# Reading a Nanobody Interface with Acyl Carrier Protein

The target was an acyl carrier protein from unclassified Roseateles, possibly a single domain of it.

Target sequence: MSTTTTEISQTLKTCLSGLAQGGAEVDLVNEDTNLFDVGIDSMNMTELVLRIEERFGLMLMPEELSADLFTRYGRLVDFVQRKLTHE

The site was largely helical, with hydrophobic side chains such as Met45, Leu50 and Leu65, several glutamates, and a loop carrying Met59. The binder was a 122-residue nanobody.

Starting sequence: QVQLQESGGGLVQAGGSLRLSCAASGTSIRLGFLGWYRQAPGKEREFVATINPRGRTKYADSVKGRFTISRDNAKNTVYLQMNSLKPEDTAVYYCAVVLAQSGPNPGLYDYWGQGTQVTVSS

Structure prediction before any mutation:
């Protein structure tokens, strides 16, 4: 059994909560959202990755972390789904 | 300019130990996702160990129980303690750091050292 993209997205939105600055609500994040446009920066991007590791029980290898994971929210969801399927 | 310099490699007999160091300059590793990789002749580079900014670690199955990654943020250095060395551990060992960057091209960027040779004789 695999975790659904809906469940993954809901958990990712929990990870984003309190990090996005500038008042963008997590509810407005959709699969086309560029997370850098909703207040993700270098400091909170590190915290986001750490929250993802904790909430999904993952340990991301350095070569798996790339800038394009955060330029489209749907890509981040797909990445996490792929990791959970292969973990 | 971010630079990583590995040291501590050398020749050691099987069953022996070595401690590798990787000193970073030009940036702080405090928020870095740090790793050690190795490449034996004729083989692809392989993952050895990683430690995240909160100190969680992961190891390749081939080194679990024998190798320990650690970080000393005050010295801006990451370590790999290698115990119970085997001839198959012979390789060039590379450290890597992934850091978040802000600015016009925000994202996660990786930096690599030049490598240090570890040779384990039987």
């Amino acid at each position: 059994m695999s975790t659904t993209t809906t469940e993954i997205s809901q958990t990712l939105k929990t990870c984003l909560s309190g990090l996005a600055q500038g008042g963008a609500e997590v509810d407005l994040v959709n699969e086309d959202t560029n997370l850098f446009d909703v207040g993700i920066d270098s400091m909170n991007m590190t915290e986001l990755v750490l929250r993802i590791e904790e909430r999904f029980g993952l340990m991301l290898m350095p070569e798996e972390l790339s800038a394009d994971l955060f330029t489209r929210y749907g890509r981040l969801v797909d990445f996490v789904q792929r990791k959970l399927t292969h973990e | 300019q971010v630079q990583l310099q590995e040291s501590g490699g050398g020749l050691v007999q099987a069953g022996g130990s070595l401690r590798l160091s990787c000193a970073a300059s030009g940036t702080s590793i405090r928020l870095g996702f740090l790793g050690w990789y190795r490449q034996a002749p004729g083989k692809e580079r392989e993952f050895v160990a990683t430690i995240n900014p909160r100190g969680r670690t992961k190891y390749a199955d081939s080194v679990k129980g024998r190798f320990t990654i650690s970080r000393d943020n005050a010295k801006n250095t990451v370590y790999l303690q290698m115990n119970s060395l085997k001839p198959e551990d012979t390789a060039v060992y590379y450290c890597a750091v992934v850091l978040a960057q802000s600015g016009p091209n925000p994202g996660l960027y990786d930096y690599w050292g030049q490598g240090t040779q570890v040779t384990v004789s039987s």

All structures and outcomes here came from computational prediction and may not reflect real binding. Numbering is sequential along each chain, not by an antibody scheme. Swapped residues belong to the binder, and their partners and surroundings to the target. Each trial was compared with the baseline, the best design up to that point.

## 1. Positions 52 and 56

Two CDR2 swaps came together: asparagine 52 to glutamate and arginine 56 to tyrosine. Both original residues touched Met59. Asn52 also contacted Leu50 and hydrogen-bonded to Glu53, while Arg56 bonded to the Leu58 backbone.

The variant was predicted to be a far weaker binder, with no reliable pose. Repulsion from Glu53 was plausible, but neither swap could be blamed alone.

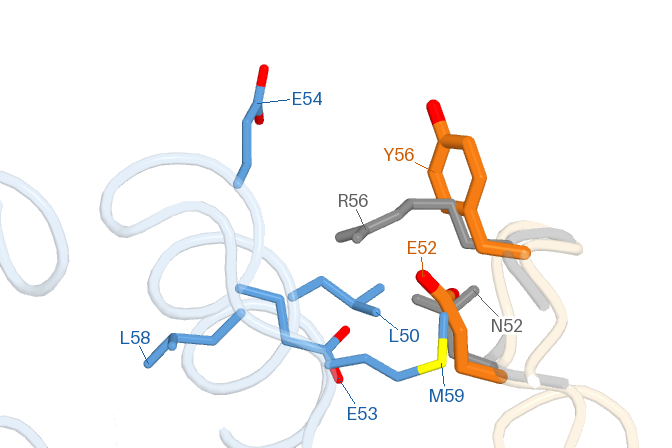
Asn52 to Glu and Arg56 to Tyr near target Leu50, Glu53 and Met59, with old side chains gray, new ones orange and target residues blue. Dashes in these pictures mark polar contacts in a single prediction; the description keeps to bonds found in a majority of the models.

## 2. Position 54

The swap was arginine 54 to aspartate, in CDR2. The arginine lay against Leu50 and formed a salt bridge with Glu54.

According to the prediction, binding was about the same, so the baseline stayed. Asp54 sat near the like-charged Glu53, but binder Arg56 gained a salt bridge to that glutamate, perhaps compensating.

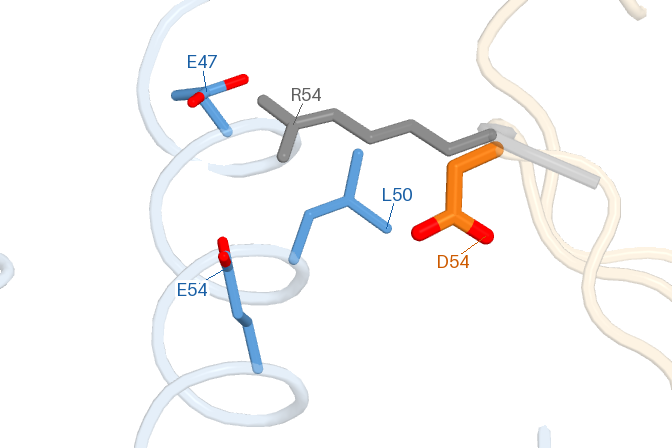
Arg54 to Asp, with target Glu47, Leu50 and Glu54.

## 3. Position 98

In CDR3, valine 98 to alanine shortened a side chain resting on Pro62 and Leu65.

This was likely a better binder, and it became the baseline. Alanine kept both contacts, and binder Arg45 and Trp112 reached Glu63, although a few contacts elsewhere were lost. The smaller residue may have let the surfaces settle together more comfortably.

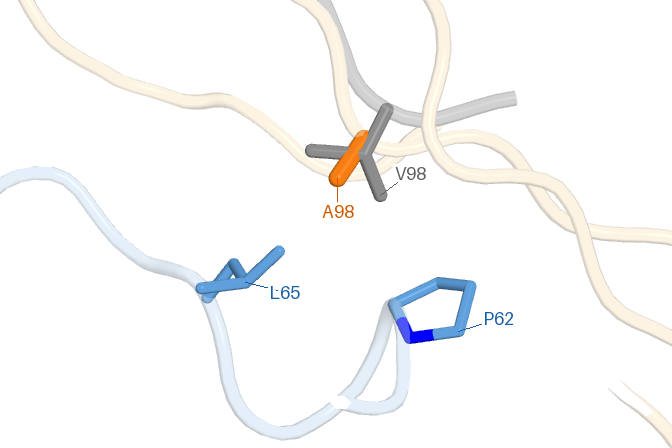
Val98 to Ala, with target Pro62 and Leu65.

## 4. Position 108

Leucine 108 to glycine removed a CDR3 side chain nestled against Met45, Leu65 and Phe70. Its backbone also hydrogen-bonded to that of Ala67.

The computed verdict was detrimental. The pose shifted, Gly108 only grazed Pro62 and Glu63, and binder Phe33 lost Thr46 and Leu65. The leucine had probably served as a hydrophobic anchor.

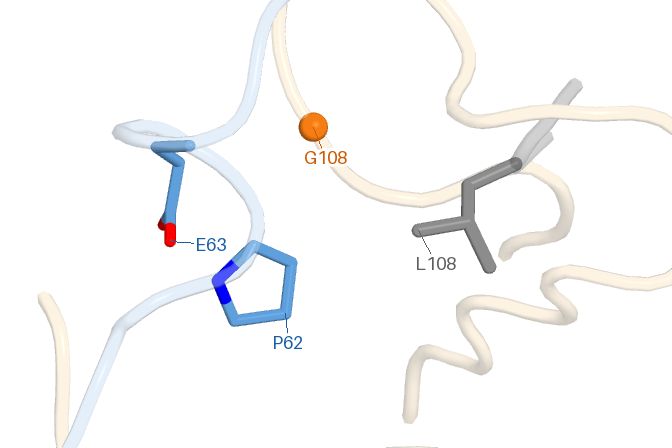
Leu108 to Gly, with target Pro62 and Glu63 and the old binder superimposed on the new pose.

## 5. Position 50

The swap was threonine 50 to glutamate, at a CDR2 position lightly touching the stretch from Met59 to Pro62.

The binder was predicted to be far weaker and could not be placed confidently. A longer, charged side chain probably fitted poorly against this nonpolar stretch.

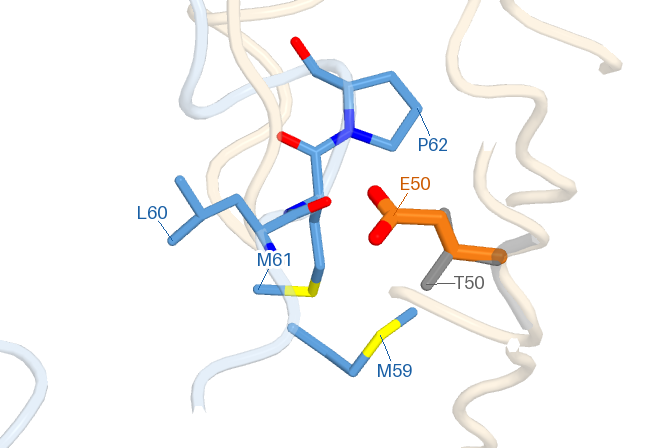
Thr50 to Glu, overlaid on the earlier pose, with target Met59, Leu60, Met61 and Pro62.

## 6. Position 100

Alanine 100 to glutamine enlarged a CDR3 residue that sat against Ser42.

According to the prediction, the variant bound far worse, and no dependable pose emerged. There may have been room for little more than a methyl group.

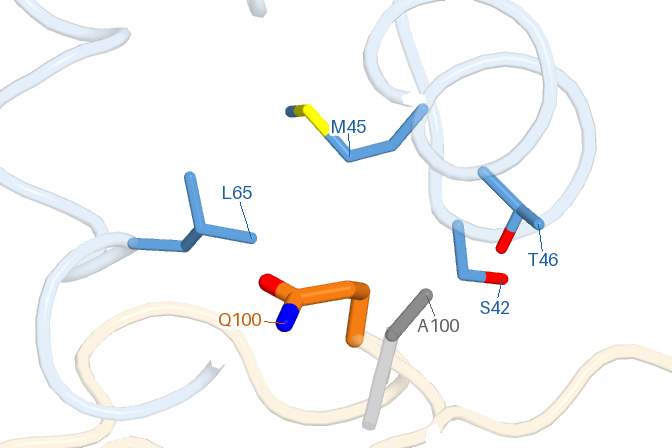
Ala100 to Gln, with target Ser42, Met45, Thr46 and Leu65.

## 7. Position 110

Aspartate 110 to arginine reversed a CDR3 charge that only brushed Pro62, Glu63 and Leu65.

The result was likely on par with the baseline and was not kept. Arginine packed against all three and hydrogen-bonded to the backbones of Glu63 and Leu65. The added contacts did not explain the unchanged outcome.

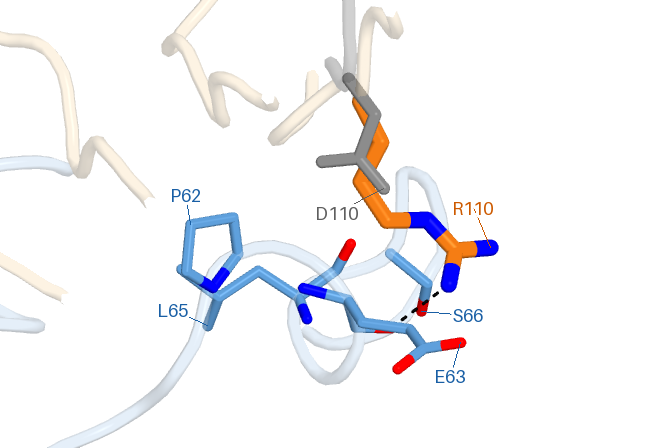
Asp110 to Arg, with target Pro62, Glu63, Leu65 and Ser66.

## 8. Position 58

The swap was lysine 58 to valine, in CDR2. The lysine leaned on Met59, close to the similarly charged Lys83.

The predicted effect was detrimental. Valine kept the Met59 contact and removed the charge pairing, while binder Ala100 gained Met45, so the contacts offered no clear reason for the decline.

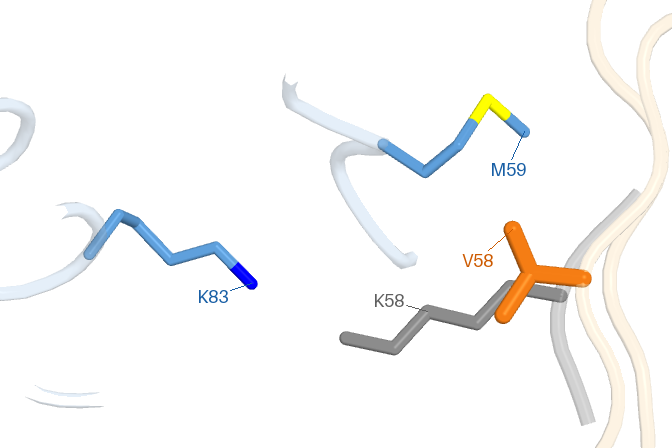
Lys58 to Val, with target Met59 and Lys83.

## 9. Positions 50 and 54

Threonine 50 to glutamine accompanied arginine 54 to alanine. Thr50 skimmed the Met59 loop, while Arg54 now touched Leu50 and formed salt bridges with Glu47 and Glu54.

The modelled binder was far weaker, without a trustworthy pose. Earlier results pointed toward crowding at position 50, though the lost salt bridges could also have mattered.

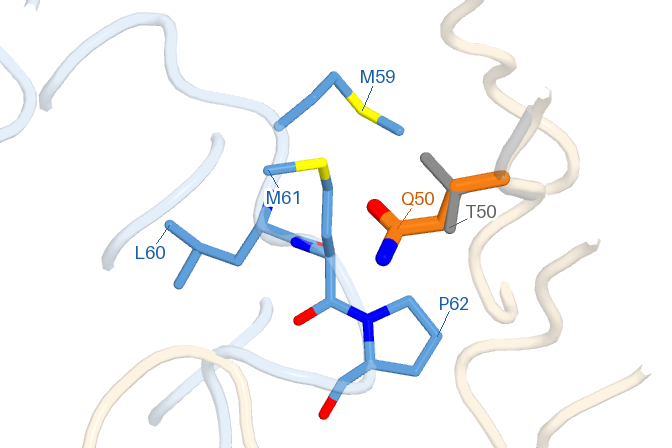
Thr50 to Gln, overlaid on the earlier pose, with target Met59, Leu60, Met61 and Pro62.

## 10. Positions 33 and 56

Phenylalanine 33 to histidine was paired with arginine 56 to tyrosine. Phe33, in CDR1, covered Thr46, Val49, Leu50 and Leu65, and Arg56 touched Met59.

According to the prediction, binding was far worse, with the pose uncertain. A more polar ring may have suited that hydrophobic patch poorly. However, Tyr56 also appeared in trial 1 and could have contributed both times.

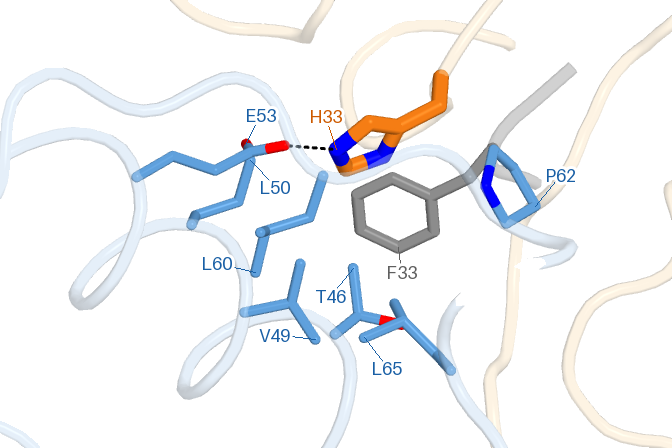
Phe33 to His, with target residues including Thr46, Val49, Leu50 and Leu65.

## 11. Position 107

Glycine 107 to leucine added a CDR3 side chain where the binder just skirted Phe36, Met45 and Ala67.

This was likely a far poorer binder. Leucine packed against Ala67, but binder Tyr37 and Arg45 lost their polar links to Glu63, and binder Leu31 left Thr46. The loop may have needed glycine's small size or backbone freedom.

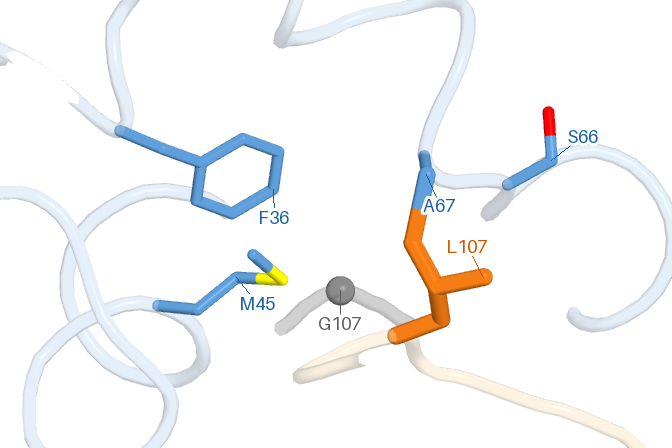
Gly107 to Leu, with target Phe36, Met45, Ser66 and Ala67.

## 12. Position 52

Asparagine 52 to isoleucine replaced the amide that bonded to Glu53 between contacts with Leu50 and Met59.

The computed verdict was strongly detrimental, and no convincing pose remained. Isoleucine could not donate that hydrogen bond, and its branched shape may also have fitted badly.

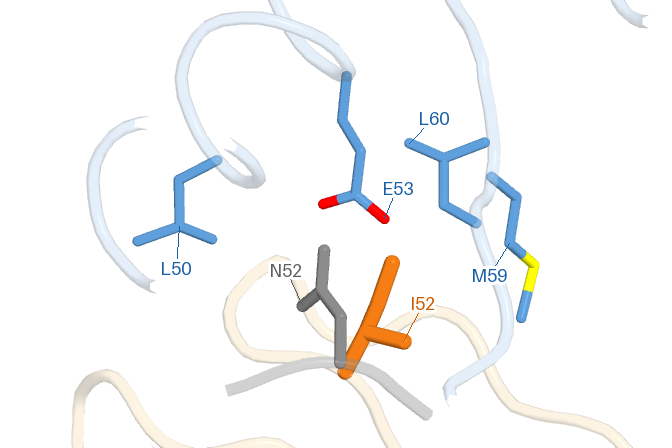
Asn52 to Ile, with target Leu50, Glu53, Met59 and Leu60.

## 13. Position 34

The swap was leucine 34 to aspartate, at a CDR1 position in marginal contact with Pro62.

The variant was predicted to be far weaker, with no reliable placement. So slight a contact explained little. This position usually faces a nanobody's core, where a charge might have disturbed the fold.

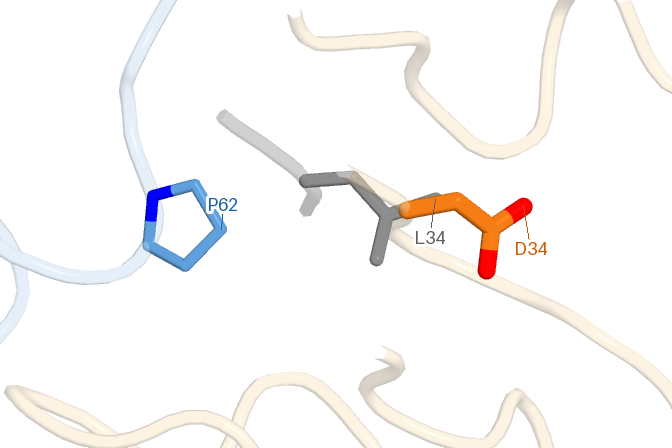
Leu34 to Asp, with target Pro62.

## 14. Position 110

Aspartate 110 to leucine again replaced the acid lying loosely beside Pro62, Glu63 and Leu65.

According to the prediction, this variant bound better, and it became the baseline. Leucine packed against Pro62 and Glu63. Since arginine had also removed the negative charge without benefit, a compact nonpolar side chain seemed the likelier explanation.

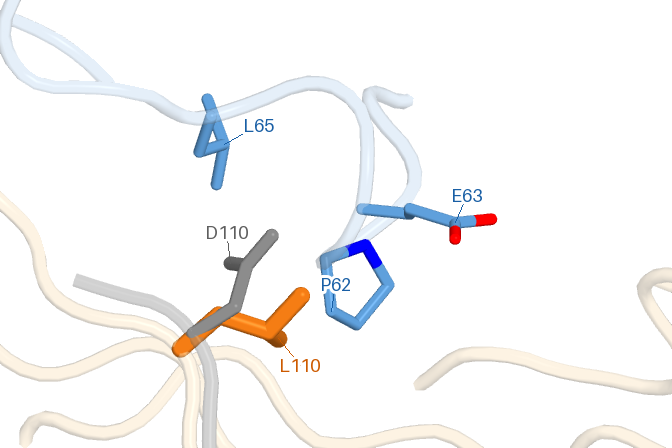
Asp110 to Leu, with target Pro62, Glu63 and Leu65.

## 15. Positions 102 and 108

Serine 102 to proline came with leucine 108 to phenylalanine, both in CDR3. Ser102 scarcely reached Ser42, while Leu108 rested on Met45, Leu65 and Phe70.

The pair likely made a better binder, and both swaps entered the baseline. Proline packed against Ser42, and phenylalanine added Val49 to leucine's contacts, though binder Trp112 lost Glu63. A stiffer loop or a better-filled patch could have helped; the two effects were not separated.

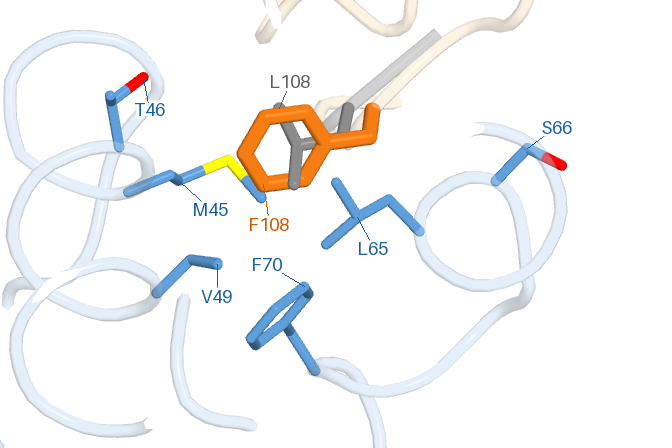
Leu108 to Phe, with target residues including Met45, Val49, Leu65 and Phe70.

## 16. Positions 52 and 57

Asparagine 52 to glutamine was combined with threonine 57 to leucine, in CDR2. Asn52 contacted Leu50, Glu53 and Met59, while Thr57 grazed Met59.

The predicted effect was detrimental. Gln52 kept the Glu53 bond and Met59 but lost Leu50, and Leu57 remained peripheral. Binder Pro53 also lost Leu50, and Arg54 its bridge to Glu54. The longer amide may have displaced the loop, though Leu57 could not be excluded.

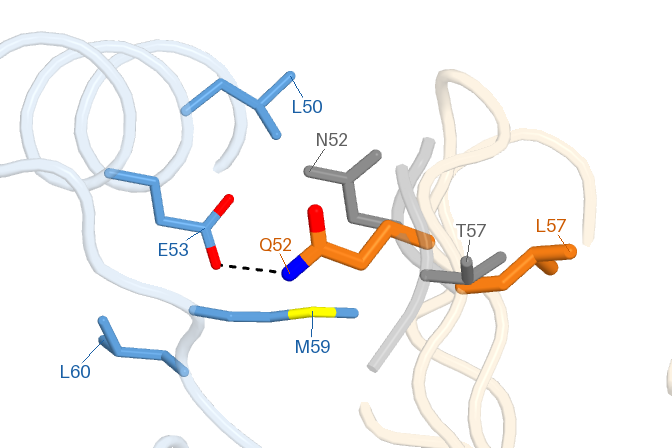
Asn52 to Gln and Thr57 to Leu, with target Leu50, Glu53, Met59 and Leu60.

## What the target wanted

The best design came from trial 15 and carried Ala98, Pro102, Phe108 and Leu110. It was predicted to bind far better than the start, with a confidently modelled interface.

Final sequence: QVQLQESGGGLVQAGGSLRLSCAASGTSIRLGFLGWYRQAPGKEREFVATINPRGRTKYADSVKGRFTISRDNAKNTVYLQMNSLKPEDTAVYYCAVALAQPGPNPGFYLYWGQGTQVTVSS

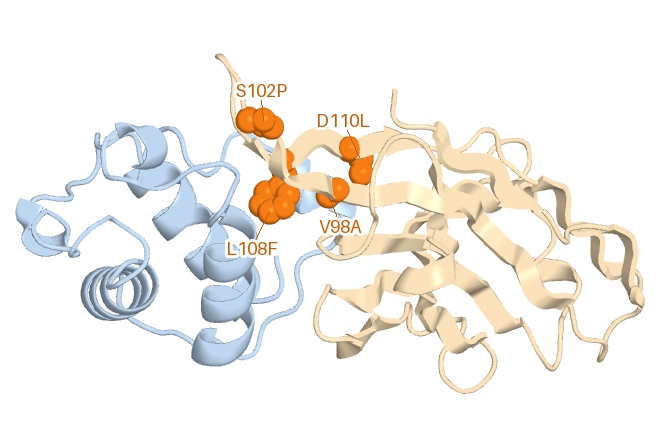
The final complex, with the target pale blue, the binder pale orange and side chains changed from the start as orange spheres.

The predictions favored large hydrophobic side chains at binder positions 33 and 108, covering the target surface around Met45, Val49, Leu50, Leu65 and Phe70. Nonpolar Leu110 suited target Pro62 and Glu63, and Pro102 fitted beside target Ser42, although it was never tested alone. Small residues were preferred at binder positions 98, 100 and 107.

In CDR2, the predictions favored compact Thr50, Lys58 against target Met59, and Asn52 as a short hydrogen-bond donor to target Glu53. The salt bridge from Arg54 appeared negotiable, at least in the starting design.

They argued against stripping the side chain from position 108, enlarging positions 50, 100 or 107, and placing an acid at position 34. Tyr56 remained suspect but unproven. Overall, they favored close nonpolar fit over simply adding contacts.